Designing a minibinder for the PpiC domain of PrsA 2

The binder covers a surface made of a loop rich in serine and threonine, a short helix bearing both charges, and a hairpin that presents a leucine and a proline. This surface belongs to the PpiC domain of the foldase PrsA 2 from Streptococcus pyogenes serotype M3.

Target sequence: TPTMTAEIMQFEKEEDAKAALEAVKAEGADFAAIAKEKTIAADKKTTYTFDSGETTLPAEVVRAASGLKEGNRSEIITALDPATSKRTYHIIKVTK

Starting binder, 79 residues: SESRRAFRRRFLRRARGYYRLYLANGADPEFAREFLLSQIESRFYFGGRPVDDLAAAERRVVARMERALRLIEARRAAQ

The binder's second helix lies against the target's helix and hairpin, while its third reaches from the loop to the hairpin. All structures and outcomes here are computed predictions, judged at the interface, and none is measured. Each candidate makes substitutions in the incumbent, the best binder so far.

1. What do E34D and Q39S do together? In the binder's second helix, Glu34 forms a salt bridge with target Arg87, and Gln39 grazes target Ala59 and Glu60. Prediction: the candidate scores below the incumbent. Asp34 keeps the bridge, but Ser39 makes no lasting contact. Binder Arg64 gains a bridge to target Glu60 but loses its hydrogen bond to target Glu54, and binder Arg60 leaves target Ser52. A looser hold on the loop may be the cost.

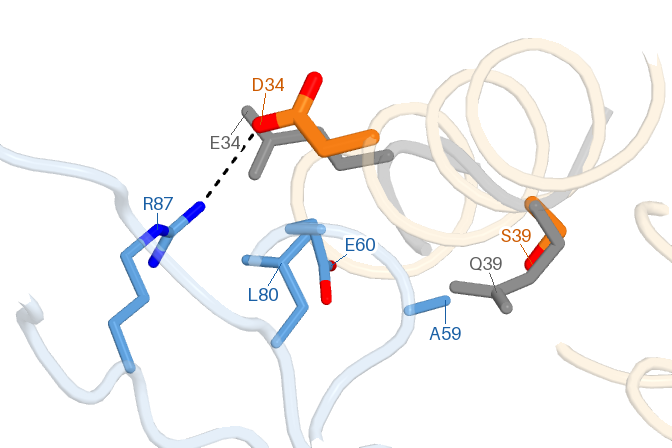
E34D and Q39S near target Ala59, Glu60, Leu80 and Arg87, with old side chains gray, new ones orange and target residues blue. Here and below, any dashes link polar atoms that lie close in one sampled model; the text counts only contacts that most of the models share.

2. How does F35I fare alongside R67K? Binder Phe35 rests on target Leu80 and Pro82, while Arg67, in the third helix, skims target Thr55 and Thr56. Prediction: a large loss, with no reliable placement of the binder. Isoleucine may cover this hydrophobic patch less well than a flat ring, although the two substitutions cannot be separated here.

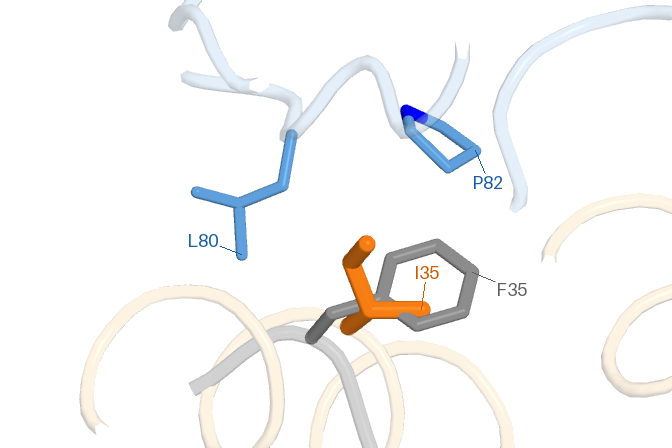
F35I beside target Leu80 and Pro82, with the candidate overlaid on the earlier pose.

3. Does F44L matter, given that Phe44, in the binder's second helix, has no persistent target contact? Prediction: it is expected to hurt. Leu44 also stays out of contact, while binder Ser42 settles against target Ala59 and binder Arg60 stops packing against target Ser52. These small shifts do not clearly explain the loss.

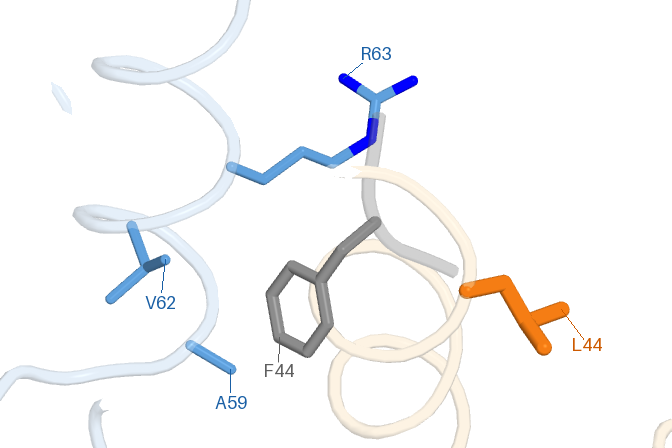
F44L, shown with target Ala59, Val62 and Arg63.

4. What follows from R75V? Near the end of the binder's third helix, Arg75 leans on target Ala83 and hydrogen-bonds to target Ser85 and the Thr84 backbone. Prediction: essentially no change, so the incumbent stays. Val75 keeps only the Ala83 contact, and nearby packing on the hairpin rearranges. The lost hydrogen bonds may be worth little because water can replace them.

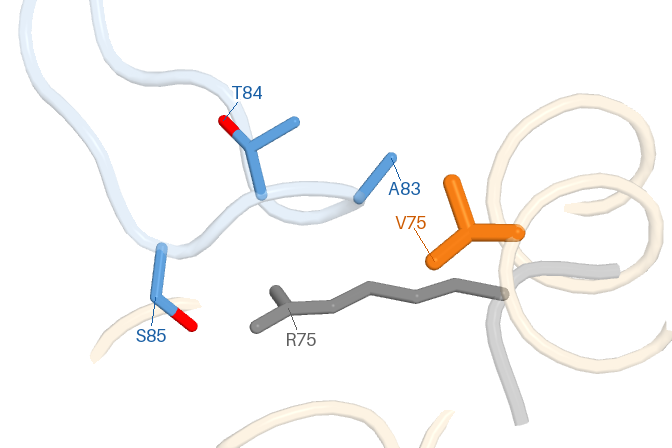
R75V beside target Ala83, Thr84 and Ser85.

5. What does a longer polar side chain do in S42Q? Ser42, in the binder's second helix, only brushes target Ala59 and Arg63. Prediction: the candidate scores about level with the incumbent and is set aside. Gln42 packs against both residues, but binder Ser38 loses its hydrogen bond to target Glu60, so the changes may cancel.

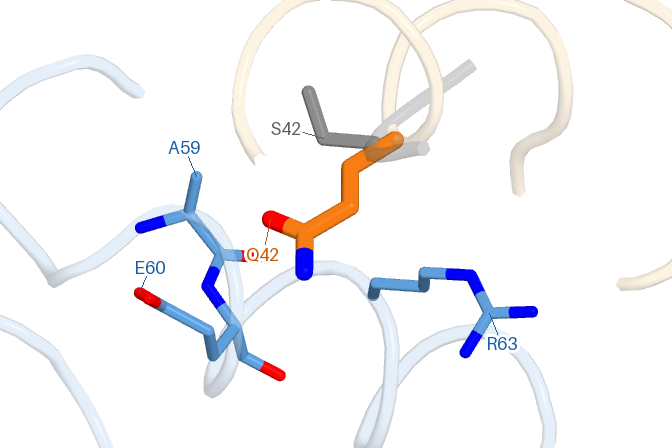
S42Q near target Ala59, Glu60 and Arg63.

6. What about S38P with L71I? Binder Ser38 touches and hydrogen-bonds to target Glu60, and binder Leu71 sits against target Ala83. Prediction: the pair is strongly disfavored by the calculation, which finds no dependable bound arrangement. Proline is the likelier cause, since it lacks both the serine hydroxyl and the backbone NH that a helix uses, but it is not tested alone.

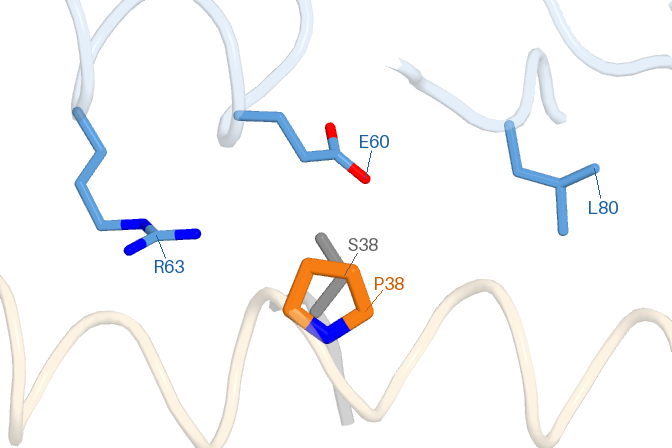
S38P with target Glu60, Arg63 and Leu80.

7. How do two rings, E41Y and R75H, compare with the charged originals? Binder Glu41 lightly touches target Arg63, and binder Arg75 contacts target Ala83 through Ser85. Prediction: roughly a tie, and neither is kept. Tyr41 still only grazes Arg63, while His75 lies against target Ala83 and Thr84 and hydrogen-bonds to the Ala83 backbone. Position 75 again appears tolerant.

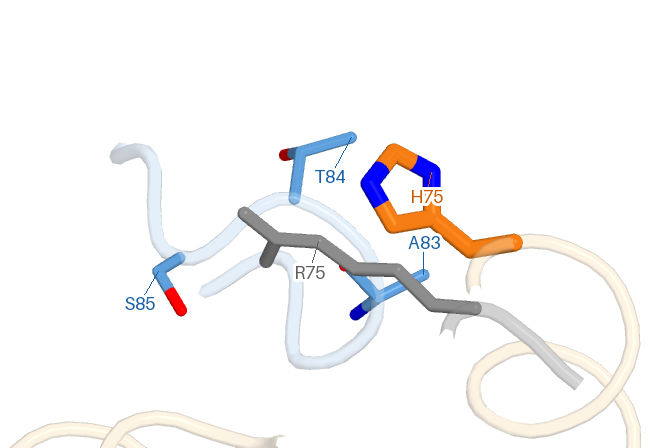
R75H beside target Ala83, Thr84 and Ser85.

8. What does a negative charge bring in S42E, where binder Ser42 scarcely reaches target Ala59 and Arg63? Prediction: no appreciable difference, so serine remains. Glu42 forms a salt bridge with Arg63, but binder Ser38 again loses its bond to target Glu60. Both longer side chains seem to trade one interaction for another.

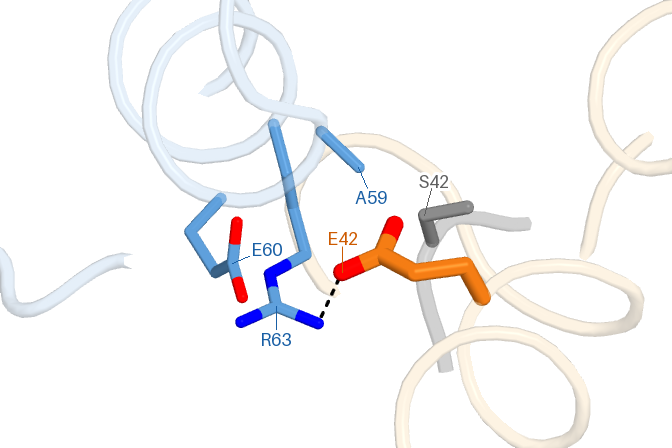
S42E near target Ala59, Glu60 and Arg63.

9. Where does F35W with Q39E land? Binder Phe35 covers target Leu80 and Pro82, and binder Gln39 is marginally in touch with target Ala59 and Glu60. Prediction: the pair is expected to destabilize the complex, and the binder's position becomes uncertain. Tryptophan may be too bulky, or the new glutamate may repel Glu60.

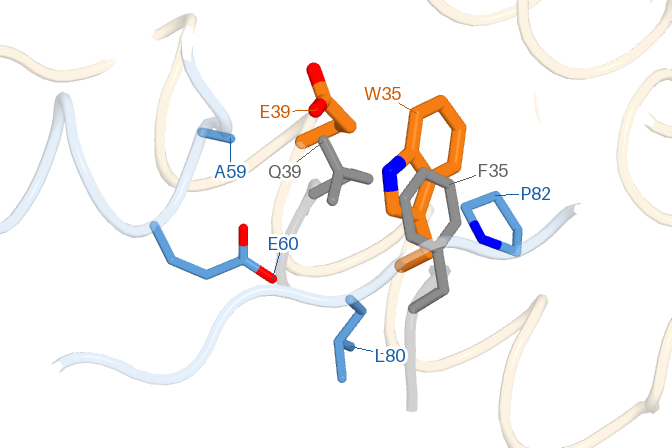
F35W and Q39E with target Ala59, Glu60, Leu80 and Pro82.

10. What comes of R43V, when Arg43 in the binder's second helix makes no lasting target contact? Prediction: a gain, and this candidate becomes the incumbent. Val43 also stays clear of the target, yet target Arg63 now has a hydrogen bond with binder Ser38, plus packing and a salt bridge with binder Glu41. Binder Arg60 loses its packing on target Ser52. Removing a nearby positive charge may make this helix more welcoming to Arg63.

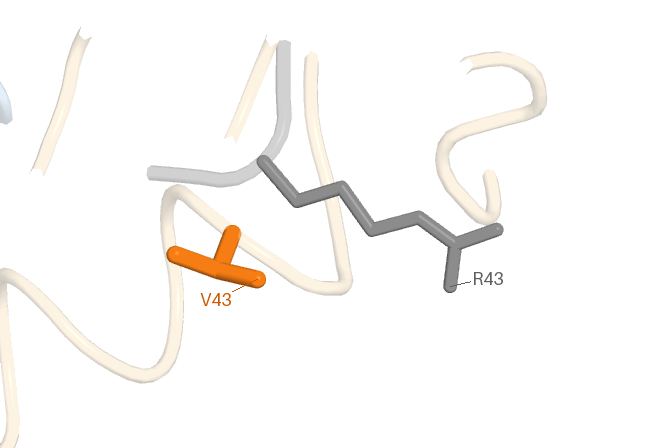
R43V, with no target residue close enough to draw.

11. What does F35V do alone, replacing the binder ring that lies on target Leu80 and Pro82? Prediction: it scores far below the incumbent, and no trustworthy docking emerges. Valine is probably too small to span the patch. Together with the isoleucine and tryptophan candidates, this suggests that shape matters here as well as hydrophobicity.

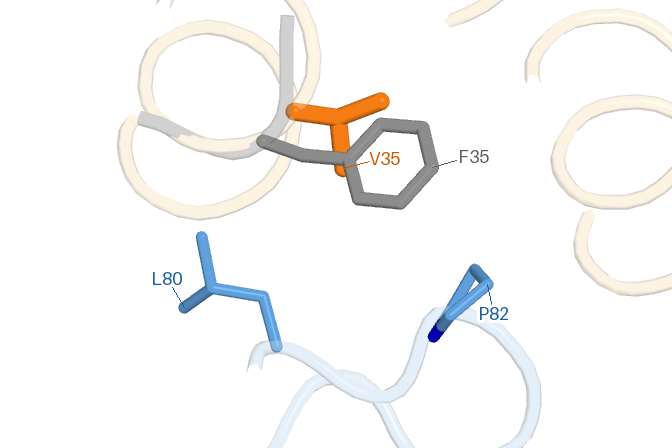
F35V beside target Leu80 and Pro82, with the candidate overlaid on the earlier pose.

12. How do A15I and L71A play out? Ala15, in the binder's first helix, has no regular target contact, while Leu71, in the third, rests on target Ala83. Prediction: a large gain, and both pass into the new incumbent. Ile15 remains off the interface and Ala71 just grazes Ala83. Binder Glu30 takes over the bridge to target Arg87 from Glu34, which now lies against target Leu80. Binder Arg60 regains its packing on target Ser52, and binder Phe31 leaves target Asp81 and Pro82. Altered internal packing may reseat the helices, but neither substitution can be credited alone.

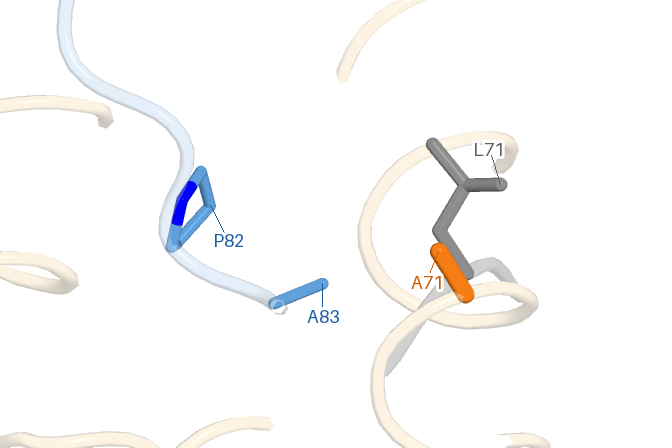
L71A beside target Pro82 and Ala83.

13. What happens with R64Y? From the binder's third helix, Arg64 hydrogen-bonds to the backbone of target Glu54, Thr55 and Leu57, and presses against Thr55 and Ala59. Prediction: it is expected to hurt badly. Tyr64 lies on target Pro58 and Ala59 without those bonds, and binder Glu30 and Glu41 lose their salt bridges, though binder Glu34 regains its own. A single hydroxyl probably cannot replace a guanidinium group that serves several carbonyls at once.

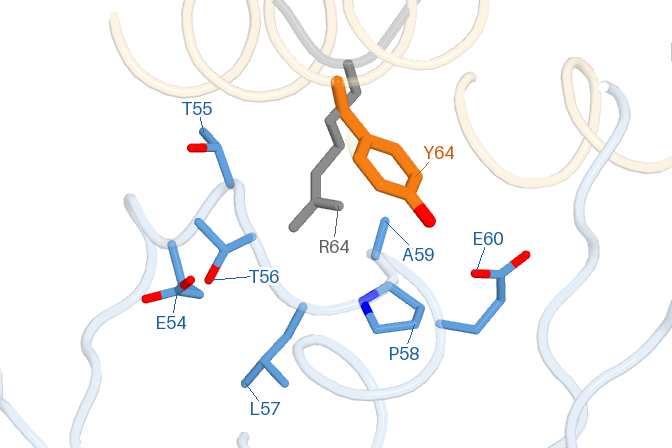
R64Y against the target stretch from Glu54 to Glu60.

14. And what of R64I, which puts an aliphatic side chain where binder Arg64 bonds to the target loop's backbone? Prediction: the candidate scores far below the incumbent. Ile64 retains only the packing against target Thr55. Both replacements keep some packing while losing the hydrogen bonds, which points to those bonds as arginine's main contribution.

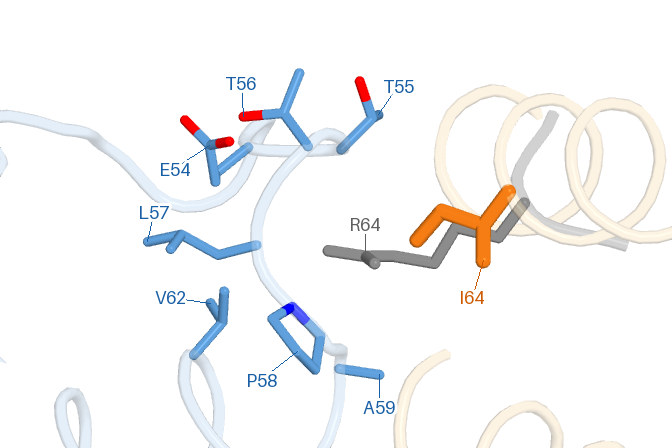
R64I with target Glu54 through Ala59 and Val62.

15. Does A55L make a difference, early in the binder's third helix where Ala55 has no sustained target contact? Prediction: it is favored by the calculation and joins the incumbent. Leu55 stays off the target too, but binder Tyr45 and Phe46 now pack against target Arg63, while binder Gly47 loses a backbone hydrogen bond to target Ser66. The effect looks indirect, perhaps a nudge to the end of the second helix.

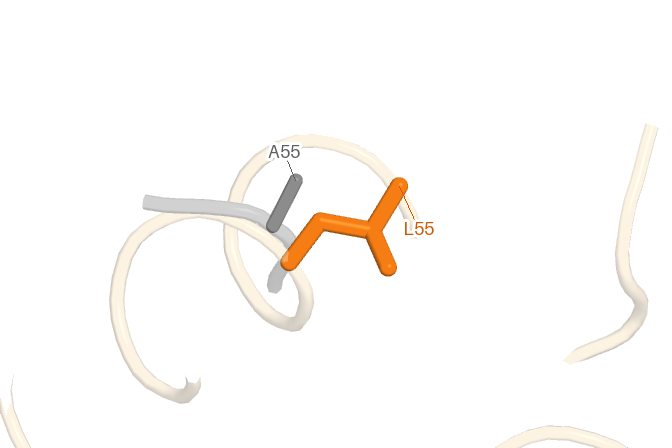
A55L, with no target residue near enough to show.

16. How does F46Y combine with R75M? Binder Phe46 nestles among target Ser52, Val62, Arg63 and Ser66. Binder Arg75 touches target Ala83 and Thr84 and hydrogen-bonds to the Ala83 backbone. Prediction: a loss, so the incumbent stands. Tyr46 only skims target Ser66 and Gly67, and Met75 keeps just the packing on Ala83. Given the earlier tolerance at position 75, a poor fit of the added hydroxyl is the likelier cause, though it is not isolated.

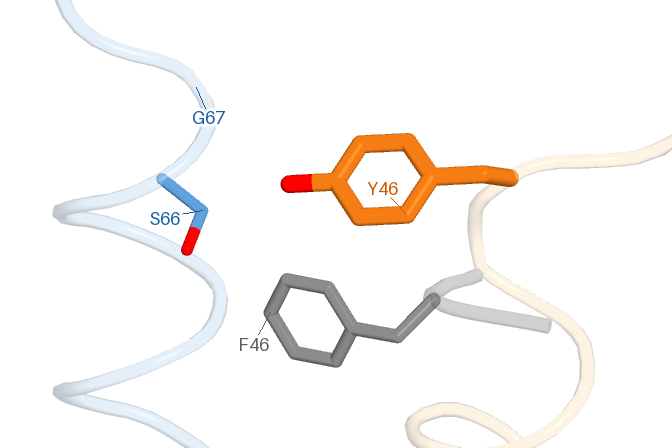
F46Y near target Ser66 and Gly67, with the earlier binder overlaid on the new pose.

The best design overall carries A15I, R43V, A55L and L71A, a large predicted gain over the start.

Final binder: SESRRAFRRRFLRRIRGYYRLYLANGADPEFAREFLLSQIESVFYFGGRPVDDLLAAERRVVARMERALRAIEARRAAQ

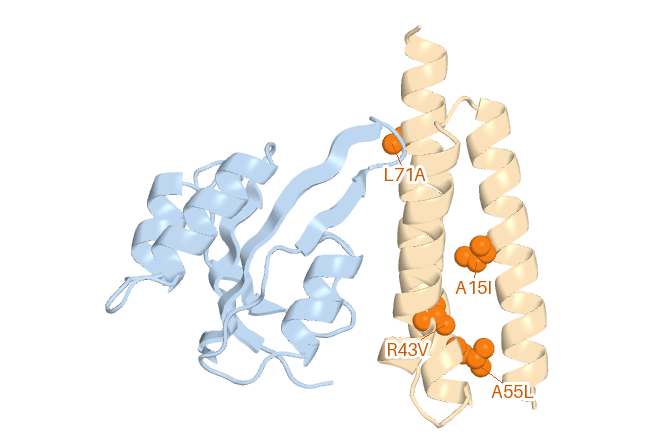
The final complex, with the target pale blue, the binder pale orange and side chains that differ from the start as orange spheres.

What, then, does this target want? The predictions favor arginine at binder position 64, donating hydrogen bonds to the target loop's backbone, and phenylalanine at 35, covering the hairpin near target Pro82 with binder Phe31 and Ile72 alongside. Less certainly, they favor phenylalanine at 46, against the target's helix. They also favor surrounding target Arg63 with the binder's polar Ser38, Glu41 and Ser42 and its aromatic Tyr45 and Phe46, while an acidic side chain pairs with target Arg87.

Binder position 75 appears permissive, and longer side chains at 42 bring no net predicted benefit. The calculations disfavor small branched residues at 35, tyrosine or isoleucine at 64, leucine at 44 and probably proline at 38. Every favored candidate places a hydrophobic side chain at a position with no steady target contact, so residues behind the interface deserve attention too.